Biochemist: The target is a SnoaL-like domain-containing protein from Flavobacteriales.

Target sequence: MIQSVNGEVNNATLIQSVMSAYCRRLDLQQWEDWRFLMSDDATFEFENVEGQRIAYFNDPTEFIKVCIDHLKDTVTVHHLHNSEILSMDEGSAEVVWAMEDRLYFSKTDSREESYFHGYGHYHISFVKNTEKWLISKLKLKRVRMEQQ

Starting nanobody sequence: QVQLQESGGGLVQAGGSLRLSCAASGRINSNYVMGWFRQAPGKEREFVAAISAADDETKYVDSVKGRFTISRDNSKNTVYLEMNSLKPEDTAVYYCGAMYSFFNNFPSERLYRYWGQGTQVTVSS

Predicted complex (target, then binder):
Amino acid sequence: MIQSVNGEVNNATLIQSVMSAYCRRLDLQQWEDWRFLMSDDATFEFENVEGQRIAYFNDPTEFIKVCIDHLKDTVTVHHLHNSEILSMDEGSAEVVWAMEDRLYFSKTDSREESYFHGYGHYHISFVKNTEKWLISKLKLKRVRMEQQ
Amino acid sequence: QVQLQESGGGLVQAGGSLRLSCAASGRINSNYVMGWFRQAPGKEREFVAAISAADDETKYVDSVKGRFTISRDNSKNTVYLEMNSLKPEDTAVYYCGAMYSFFNNFPSERLYRYWGQGTQVTVSS
């Protein structure tokens, strides 16, 4: 998490850094450091392209356990794109990112295409705890999913 | 982690019925799709049926539609495959699998992370 250096970093920049770290730490499978981006009561929700909830977690520890099991032997690539700040005050924020991700089996055959390529929007709620912005709610709404 | 154990296989005459069970250890909740696959000798494992834990959406391979029914009982942490009007070509080892609900390609075998050991179904003519 970025801290202020040589001047004041505004909250929008800090929030962007949190979400960037979320994607990078997920891709690097740095699970402990990934957990530090989440508030203790954080929730995680996933919707398919029809808007139906296909997964929900109200416990970050449980969410991370599932990710560890599911992404074993998987290479992930998560990219954030354009963002839209829906609301922001001193201690909370609501931001939407366009995103896409690709998942690959980590076997030695580097010629395999991704087994999953998805597009969607991350709807993220943030809360500020002392001097750190944390994810308090993550909802991924899929627009398109391509699978082999 | 999810561990899966199939039961209910056996020998049955053509036209008969069997009910397969897949008992899970650990949490099976709204976050997993449960599926049945089968493998006949000398053939690749093929998709049979799947049920979404979240909304009970089901999918079936065409050859079993109207004859097979997949269902779940969350209180027993168990998924069932009711097989009616069985045919000799249904003879196979039947495997139960679990896939993270994040994915929506239920027939894709490679997306199922957890598997049981299989149970043999033999349909005699």
């Amino acid at each position: 998490m970025i801290q202020s250096v040589n001047g004041e970093v505004n909250n929008a920049t800090l929030i962007q850094s949190v979400m960037s770290a979320y994607c990078r730490r997920l891709d690097l499978q740095q699970w402990e450091d990934w957990r530090f981006l989440m508030s203790d009561d954080a929730t995680f929700e996933f919707e398919n392209v029809e808007g139906q909830r296909i997964a929900y977690f109200n416990d970050p520890t449980e969410f991370i356990k599932v990710c560890i099991d599911h992404l074993k032997d998987t290479v992930t690539v998560h990219h954030l794109h354009n963002s839209e700040i829906l609301s922001m005050d001193e201690g909370s924020a609501e931001v939407v990112w366009a995103m896409e991700d690709r998942l690959y089996f980590s076997k030695t055959d580097s010629r395999e295409e991704s087994y999953f390529h998805g597009y969607g929007h991350y709807h993220i709620s943030f809360v500020k705890n002392t001097e750190k912005w944390l994810i308090s709610k993550l909802k991924l709404k899929r627009v398109r999913m391509e699978q082999q | 982690q999810v561990q899966l154990q199939e039961s209910g296989g056996g020998l049955v005459q053509a036209g008969g019925s069997l009910r397969l069970s897949c008992a899970a250890s650990g949490r099976i909740n709204s976050n997993y799709v449960m599926g049945w696959f089968r493998q006949a000798p000398g053939k690749e494992r093929e998709f049979v049926a799947a049920i979404s834990a979240a909304d009970d959406e089901t999918k079936y391979v065409d050859s079993v539609k109207g004859r097979f029914t997949i269902s779940r009982d969350n209180s027993k942490n168990t998924v069932y495959l009711e097989m009616n009007s069985l045919k000799p070509e249904d003879t196979a080892v039947y495997y139960c699998g679990a896939m993270y609900s994040f994915f929506n390609n239920f027939p894709s075998e490679r997306l199922y992370r957890y598997w049981g050991q299989g149970t043999q179904v033999t349909v005699s003519s």

Structural biologist: Every structure and every effect on binding here is computed by a predictive model, not measured.

Biochemist: Numbering each chain sequentially, what does changing the binder's Arg113 to Lys do?

Structural biologist: Arg113, in CDR3, lies against the target's Lys72 and hydrogen-bonds to its backbone. The edit is predicted to be neutral, so the starting sequence remains the working design. Lysine bonds to the backbone of the target's His70 and Lys72, suggesting that either long, positive side chain can serve.

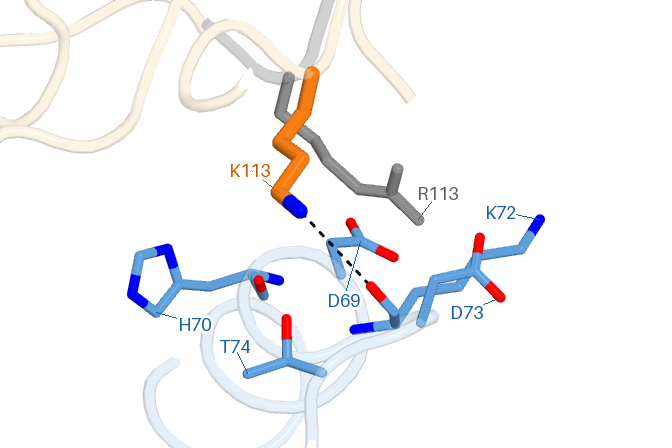
Arg113 to Lys near the target's His70 and Lys72, with the old side chain gray, the new one orange and target residues blue. In every panel, a dashed line is a polar contact in that particular model; a bond that most other predictions lack is treated as absent in the text.

Biochemist: What about Phe103 to Tyr, also in CDR3?

Structural biologist: Phe103 touches the target's His70, Leu103, Tyr115 and Phe116. The variant scores about level with the working design and is not kept. Tyrosine retains these partners except Tyr115, while nearby binder residues gain and lose contacts. The added hydroxyl seems to offer no net advantage.

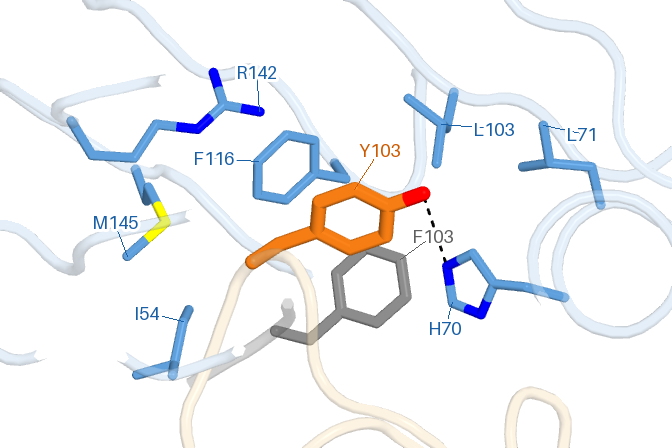
Phe103 to Tyr, with the target's His70, Leu103 and Phe116.

Biochemist: And Ser108 to Phe, further along that loop?

Structural biologist: Ser108 only grazes the target's Gln148. The variant is expected to be a stronger binder and becomes the working design. The new ring meets the target's Phe105, Tyr115 and Gln148. Covering this aromatic patch probably outweighs the hydrogen bonds lost at the binder's Asp55 and Arg113.

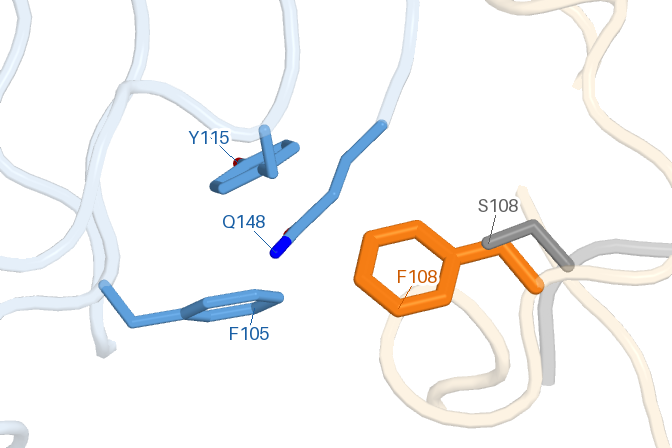
Ser108 to Phe, with the target's Phe105, Tyr115 and Gln148.

Biochemist: What happens with Tyr100 to Asp?

Structural biologist: This CDR3 tyrosine rests on Val66, Asp69 and His70 of a target helix and hydrogen-bonds to Asp69. The modelled interaction gets far weaker, so tyrosine stays. The variant cannot be placed reliably on the target, leaving its contacts unknown. Plausibly, it suffers both from losing the ring and from bringing a negative charge near Asp69.

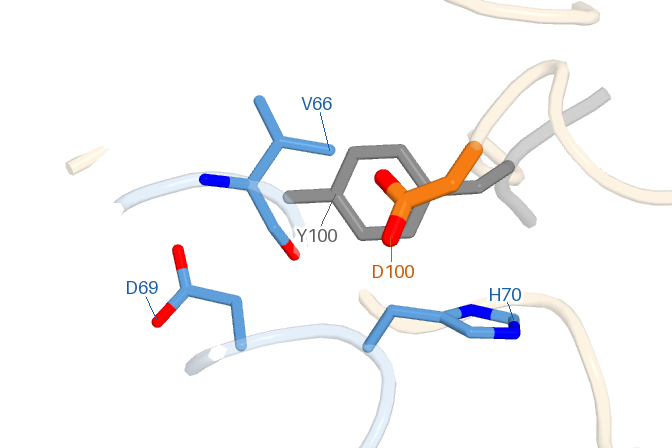
Tyr100 to Asp, with the target's Val66, Asp69 and His70.

Biochemist: How does Phe102 to Ser fare?

Structural biologist: Phe102 reaches from CDR3 to the target's Phe46, Ala55, Phe57, Val66 and His70. The edit is predicted to be strongly deleterious and is dropped. No trustworthy bound arrangement emerges, but a small polar serine would presumably leave this largely hydrophobic pocket unfilled.

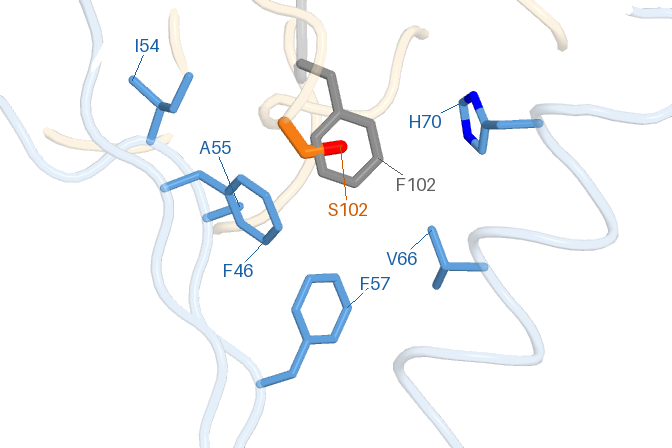
Phe102 to Ser, with the target's Phe46, Phe57, Val66 and His70.

Biochemist: Between those two positions, what does Ser101 to Met do?

Structural biologist: Ser101 hydrogen-bonds to the backbone of Ile54 in a target strand. This variant scores below the working design, which keeps serine. Methionine touches Ile54 without that bond, and the binder's Ala54, Tyr100 and Phe102 lose contact with the target's Ile54, Asp69 and Val66, respectively. The longer side chain may push its neighbours out of place.

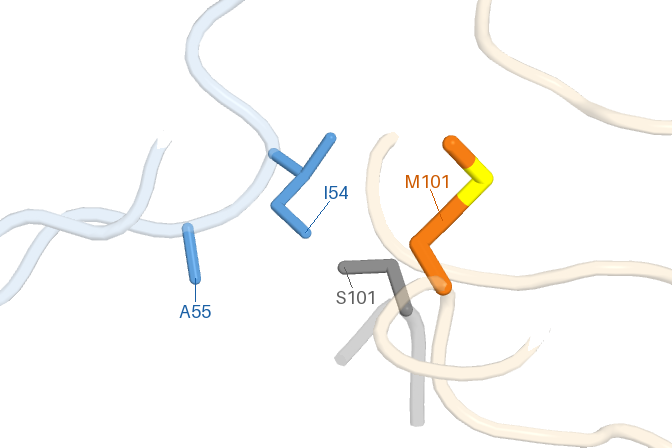
Ser101 to Met, with the target's Ile54 and Ala55.

Biochemist: What about Tyr100 to Asn?

Structural biologist: Tyr100 again starts against the target's Val66, Asp69 and His70. The variant is expected to be a weaker binder and is set aside. Asparagine keeps only His70, and the binder's Phe102 loses its hold on Val66 and His70. Since an uncharged replacement also costs something, the ring itself probably matters.

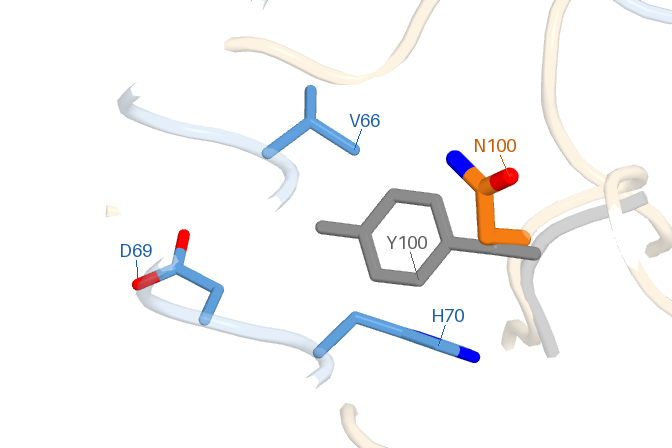
Tyr100 to Asn, with the target's Val66, Asp69 and His70.

Biochemist: And Pro107 to Asp, in CDR3?

Structural biologist: Pro107 has no consistent partner on the target. The modelled interaction gets much stronger, and Asp107 joins Phe108 in the working design. Aspartate hydrogen-bonds to the target's Gln147. The binder's Phe103 also gains the target's Arg142 and Met145, and Phe108 gains the target's Ser114, although the binder's Asn105 and Leu111 lose contacts. Besides adding a bond, replacing the rigid proline may let the loop settle more closely.

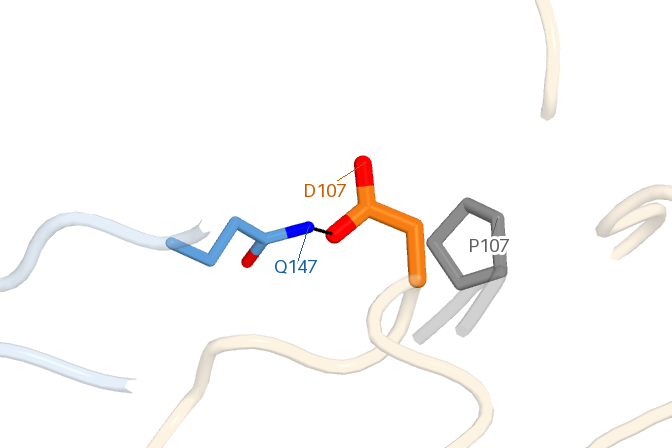
Pro107 to Asp, with the target's Gln147.

Biochemist: On that background, what does Phe103 to Thr do?

Structural biologist: Phe103 now touches the target's His70, Leu103, Phe116, Arg142 and Met145. The edit is predicted to be neutral and is not carried forward. Threonine reaches only Phe116 and Met145, so the ring's other contacts apparently add little. A residue can touch a broad surface without being essential.

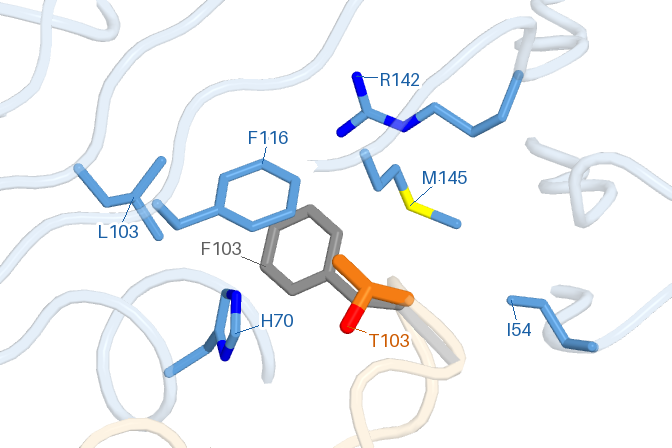
Phe103 to Thr, with the target's His70, Phe116, Arg142 and Met145.

Biochemist: Over in CDR2, what about Asp55 to Asn?

Structural biologist: Asp55 only brushes the target's Gln52 and Arg53 at this stage. The variant scores above the working design and replaces it. Asparagine hydrogen-bonds to Gln52, restoring a link that aspartate made in the starting design. Its amide can both donate and accept hydrogen bonds, which may make pairing with glutamine easier.

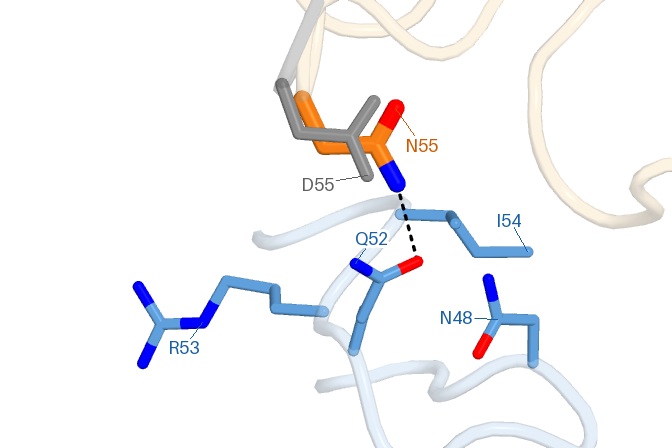
Asp55 to Asn, with the target's Gln52 and Arg53.

Biochemist: What follows from Asp107 to Ser?

Structural biologist: Asp107 holds a hydrogen bond to the target's Gln147. With serine the modelled interaction gets weaker, so aspartate stays. Serine finds no lasting partner, and the binder's Asn105 and Phe108 both lose the target's Phe116. It may be too short to reach Gln147, which suggests that aspartate contributes more than the removal of proline.

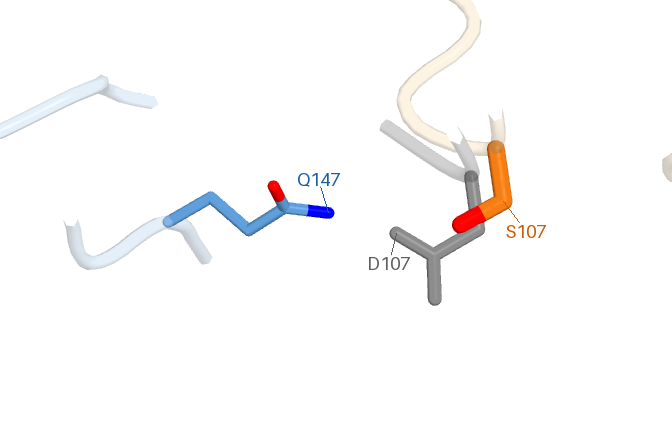
Asp107 to Ser, with the target's Gln147.

Biochemist: How does Phe103 to Thr fare with Asn55 in the binder?

Structural biologist: Phe103 still contacts the target's His70, Leu103, Phe116, Arg142 and Met145. The variant scores about the same as the working design, which keeps phenylalanine. Threonine again retains Phe116 and Met145, supporting the inference that this position does not need a ring.

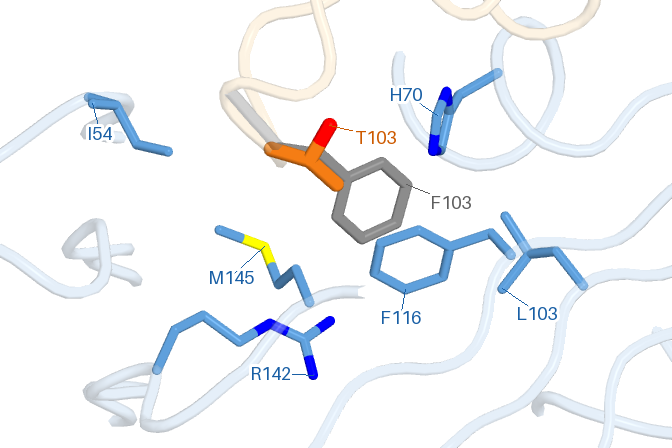
Phe103 to Thr, with the target's Leu103, Phe116 and Met145.

Biochemist: What about Arg113 to Phe?

Structural biologist: In the current working design, Arg113 hydrogen-bonds to the backbone of the target's Lys72. The variant is expected to be a much weaker binder and is discarded. The ring lies against the target's Asp69 and His70, and the binder's Ser101 gains contact with the target's Ile54. These contacts probably cannot make up for losing a hydrogen-bond donor and a positive charge near the acidic Asp69.

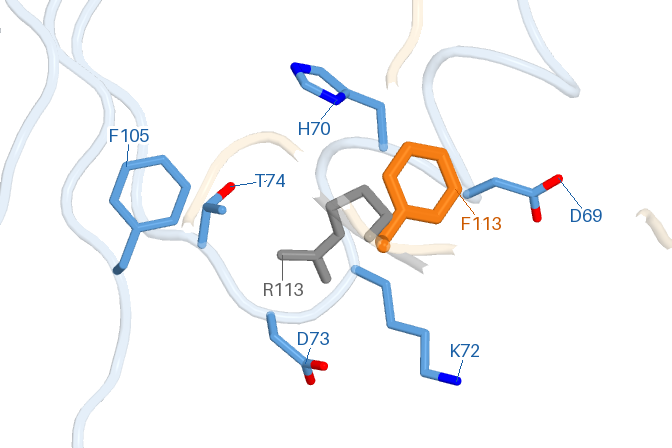
Arg113 to Phe, with the target's Asp69, His70 and Lys72.

Biochemist: And Arg113 to Lys on this background?

Structural biologist: Arginine starts with that same bond to the target's Lys72 backbone. The modelled interaction is essentially unchanged, and arginine stays. Lysine touches the target's His70 and bonds to its backbone instead. A flexible, positive donor seems to suit the backbone carbonyls at this helix end, even when the exact partner changes.

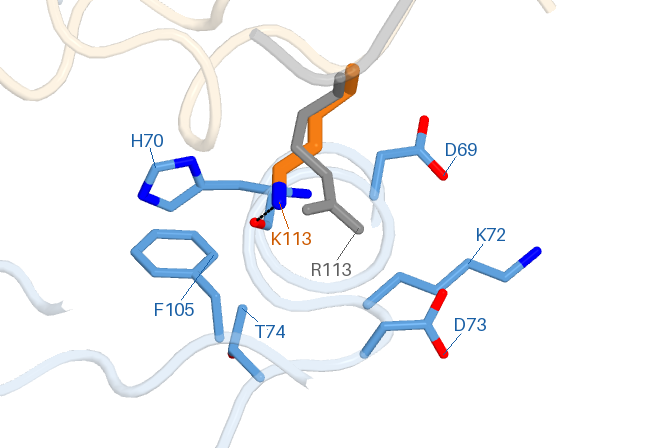
Arg113 to Lys, with the target's Asp69, His70 and Lys72.

Biochemist: What does Phe108 to His do?

Structural biologist: Phe108 now nestles among the target's Phe105, Ser114, Tyr115, Phe116 and Gln147. The edit is predicted to be deleterious and is not adopted. Histidine keeps only Phe105, and the binder's Asp107 loses its bond to Gln147, though the binder's Asn104 and Asn105 form new hydrogen bonds. The smaller, more polar ring probably covers this patch less well.

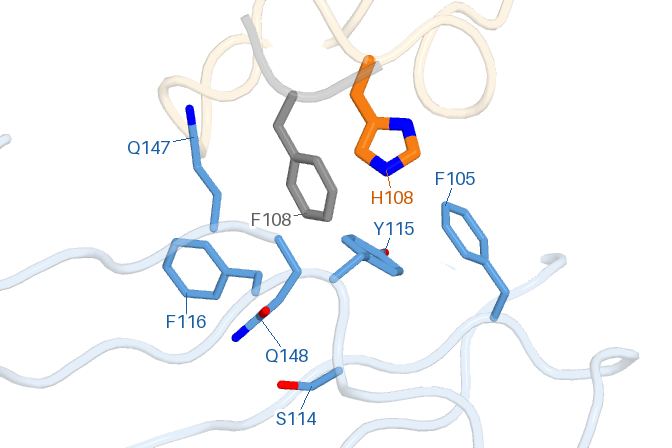
Phe108 to His, with the target's Phe105, Tyr115, Phe116 and Gln147.

Biochemist: And Phe108 to Ile?

Structural biologist: Phenylalanine spans the same target patch, including Phe105, Tyr115 and Phe116. The variant scores below the working design, so Phe108 remains. Isoleucine only skims Phe105 and Tyr115, and among other rearrangements the binder's Asn55 loses its bond to the target's Gln52. Hydrophobicity alone appears insufficient without the reach and flat face of the phenyl ring.

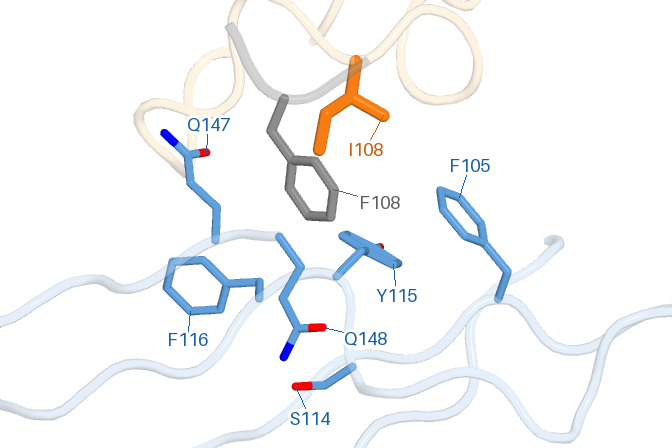
Phe108 to Ile, with the target's Phe105, Tyr115 and Phe116.

Biochemist: What happens with Phe102 to Tyr?

Structural biologist: Phe102 sits among the target's Phe46, Phe57, Phe63, Val66 and His70. The modelled interaction gets weaker, and the edit is dropped. Tyrosine touches the target's Phe46, Phe116 and Leu140 and hydrogen-bonds to its Asp101 and Arg142. The binder shifts, and its Tyr100 parts from the target's Asp69. Satisfying the hydroxyl may draw the ring away from its hydrophobic seat, costing more than the new bonds return.

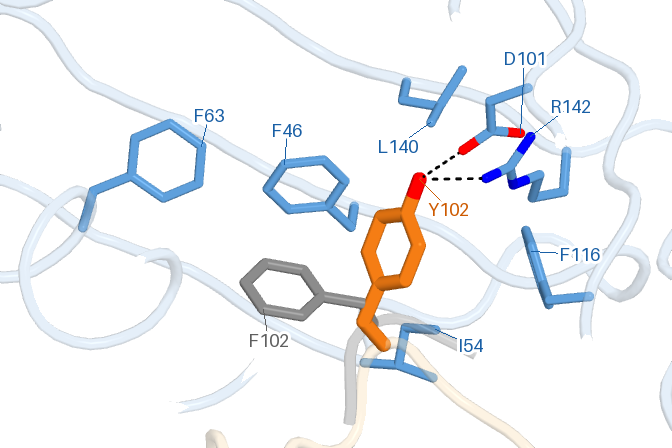
Phe102 to Tyr, with the target's Phe46, Asp101, Phe116 and Arg142.

Biochemist: What about Arg113 to Tyr?

Structural biologist: Arg113 donates its hydrogen bond to the target's Lys72 backbone. This variant scores far below the working design and is not kept. Like phenylalanine, tyrosine leans on the target's Asp69 and His70 without a backbone bond. The binder's Tyr100 also loses Asp69, and its Asn31 loses the target's Phe57. A rigid, neutral ring seems a poor substitute here, even with a hydroxyl.

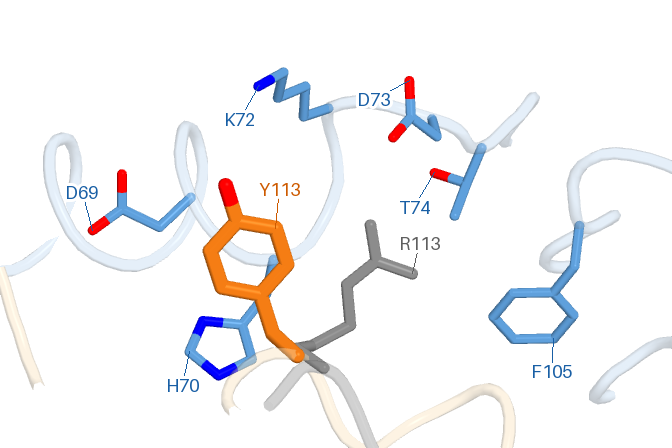
Arg113 to Tyr, with the target's Asp69, His70 and Lys72.

Biochemist: Which design comes out best overall?

Structural biologist: The one combining Ser108 to Phe, Pro107 to Asp and Asp55 to Asn. It is expected to be a much stronger binder than the starting nanobody.

Final sequence: QVQLQESGGGLVQAGGSLRLSCAASGRINSNYVMGWFRQAPGKEREFVAAISAANDETKYVDSVKGRFTISRDNSKNTVYLEMNSLKPEDTAVYYCGAMYSFFNNFDFERLYRYWGQGTQVTVSS

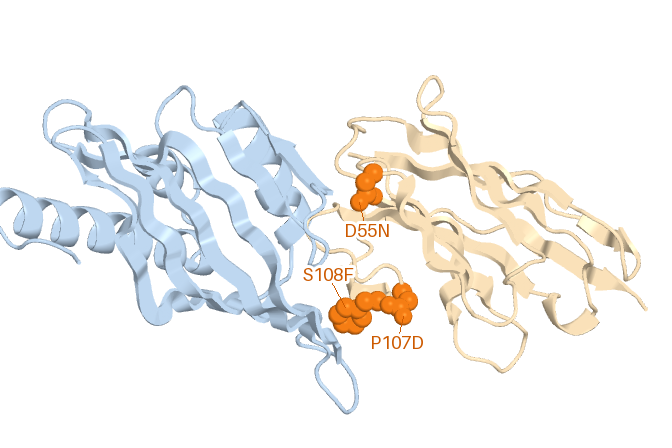
The whole final complex, with the target pale blue, the binder pale orange and the side chains that differ from the start as orange spheres.

Biochemist: So what does this target want from a binder?

Structural biologist: The predictions favor an interface carried by aromatic residues in CDR3: Tyr100 against the target helix bearing Val66, Asp69 and His70, Phe102 in the hydrophobic pocket around the target's Phe46 and Phe57, and Phe108 across the target's Phe105, Tyr115 and Phe116.

Around those rings, they favor well-placed hydrogen bonds: Asp107 to the target's Gln147, Asn55 to its Gln52, a small Ser101 to its Ile54 backbone, and arginine or lysine at binder position 113 to the target backbone at Lys72 or His70. Binder position 103 is more forgiving, accepting phenylalanine, tyrosine or threonine.

In the binder, the predictions argue against small polar residues at 100 or 102, an added hydroxyl at 102, methionine at 101, proline or serine at 107, serine, histidine or isoleucine at 108, and aromatic rings at 113.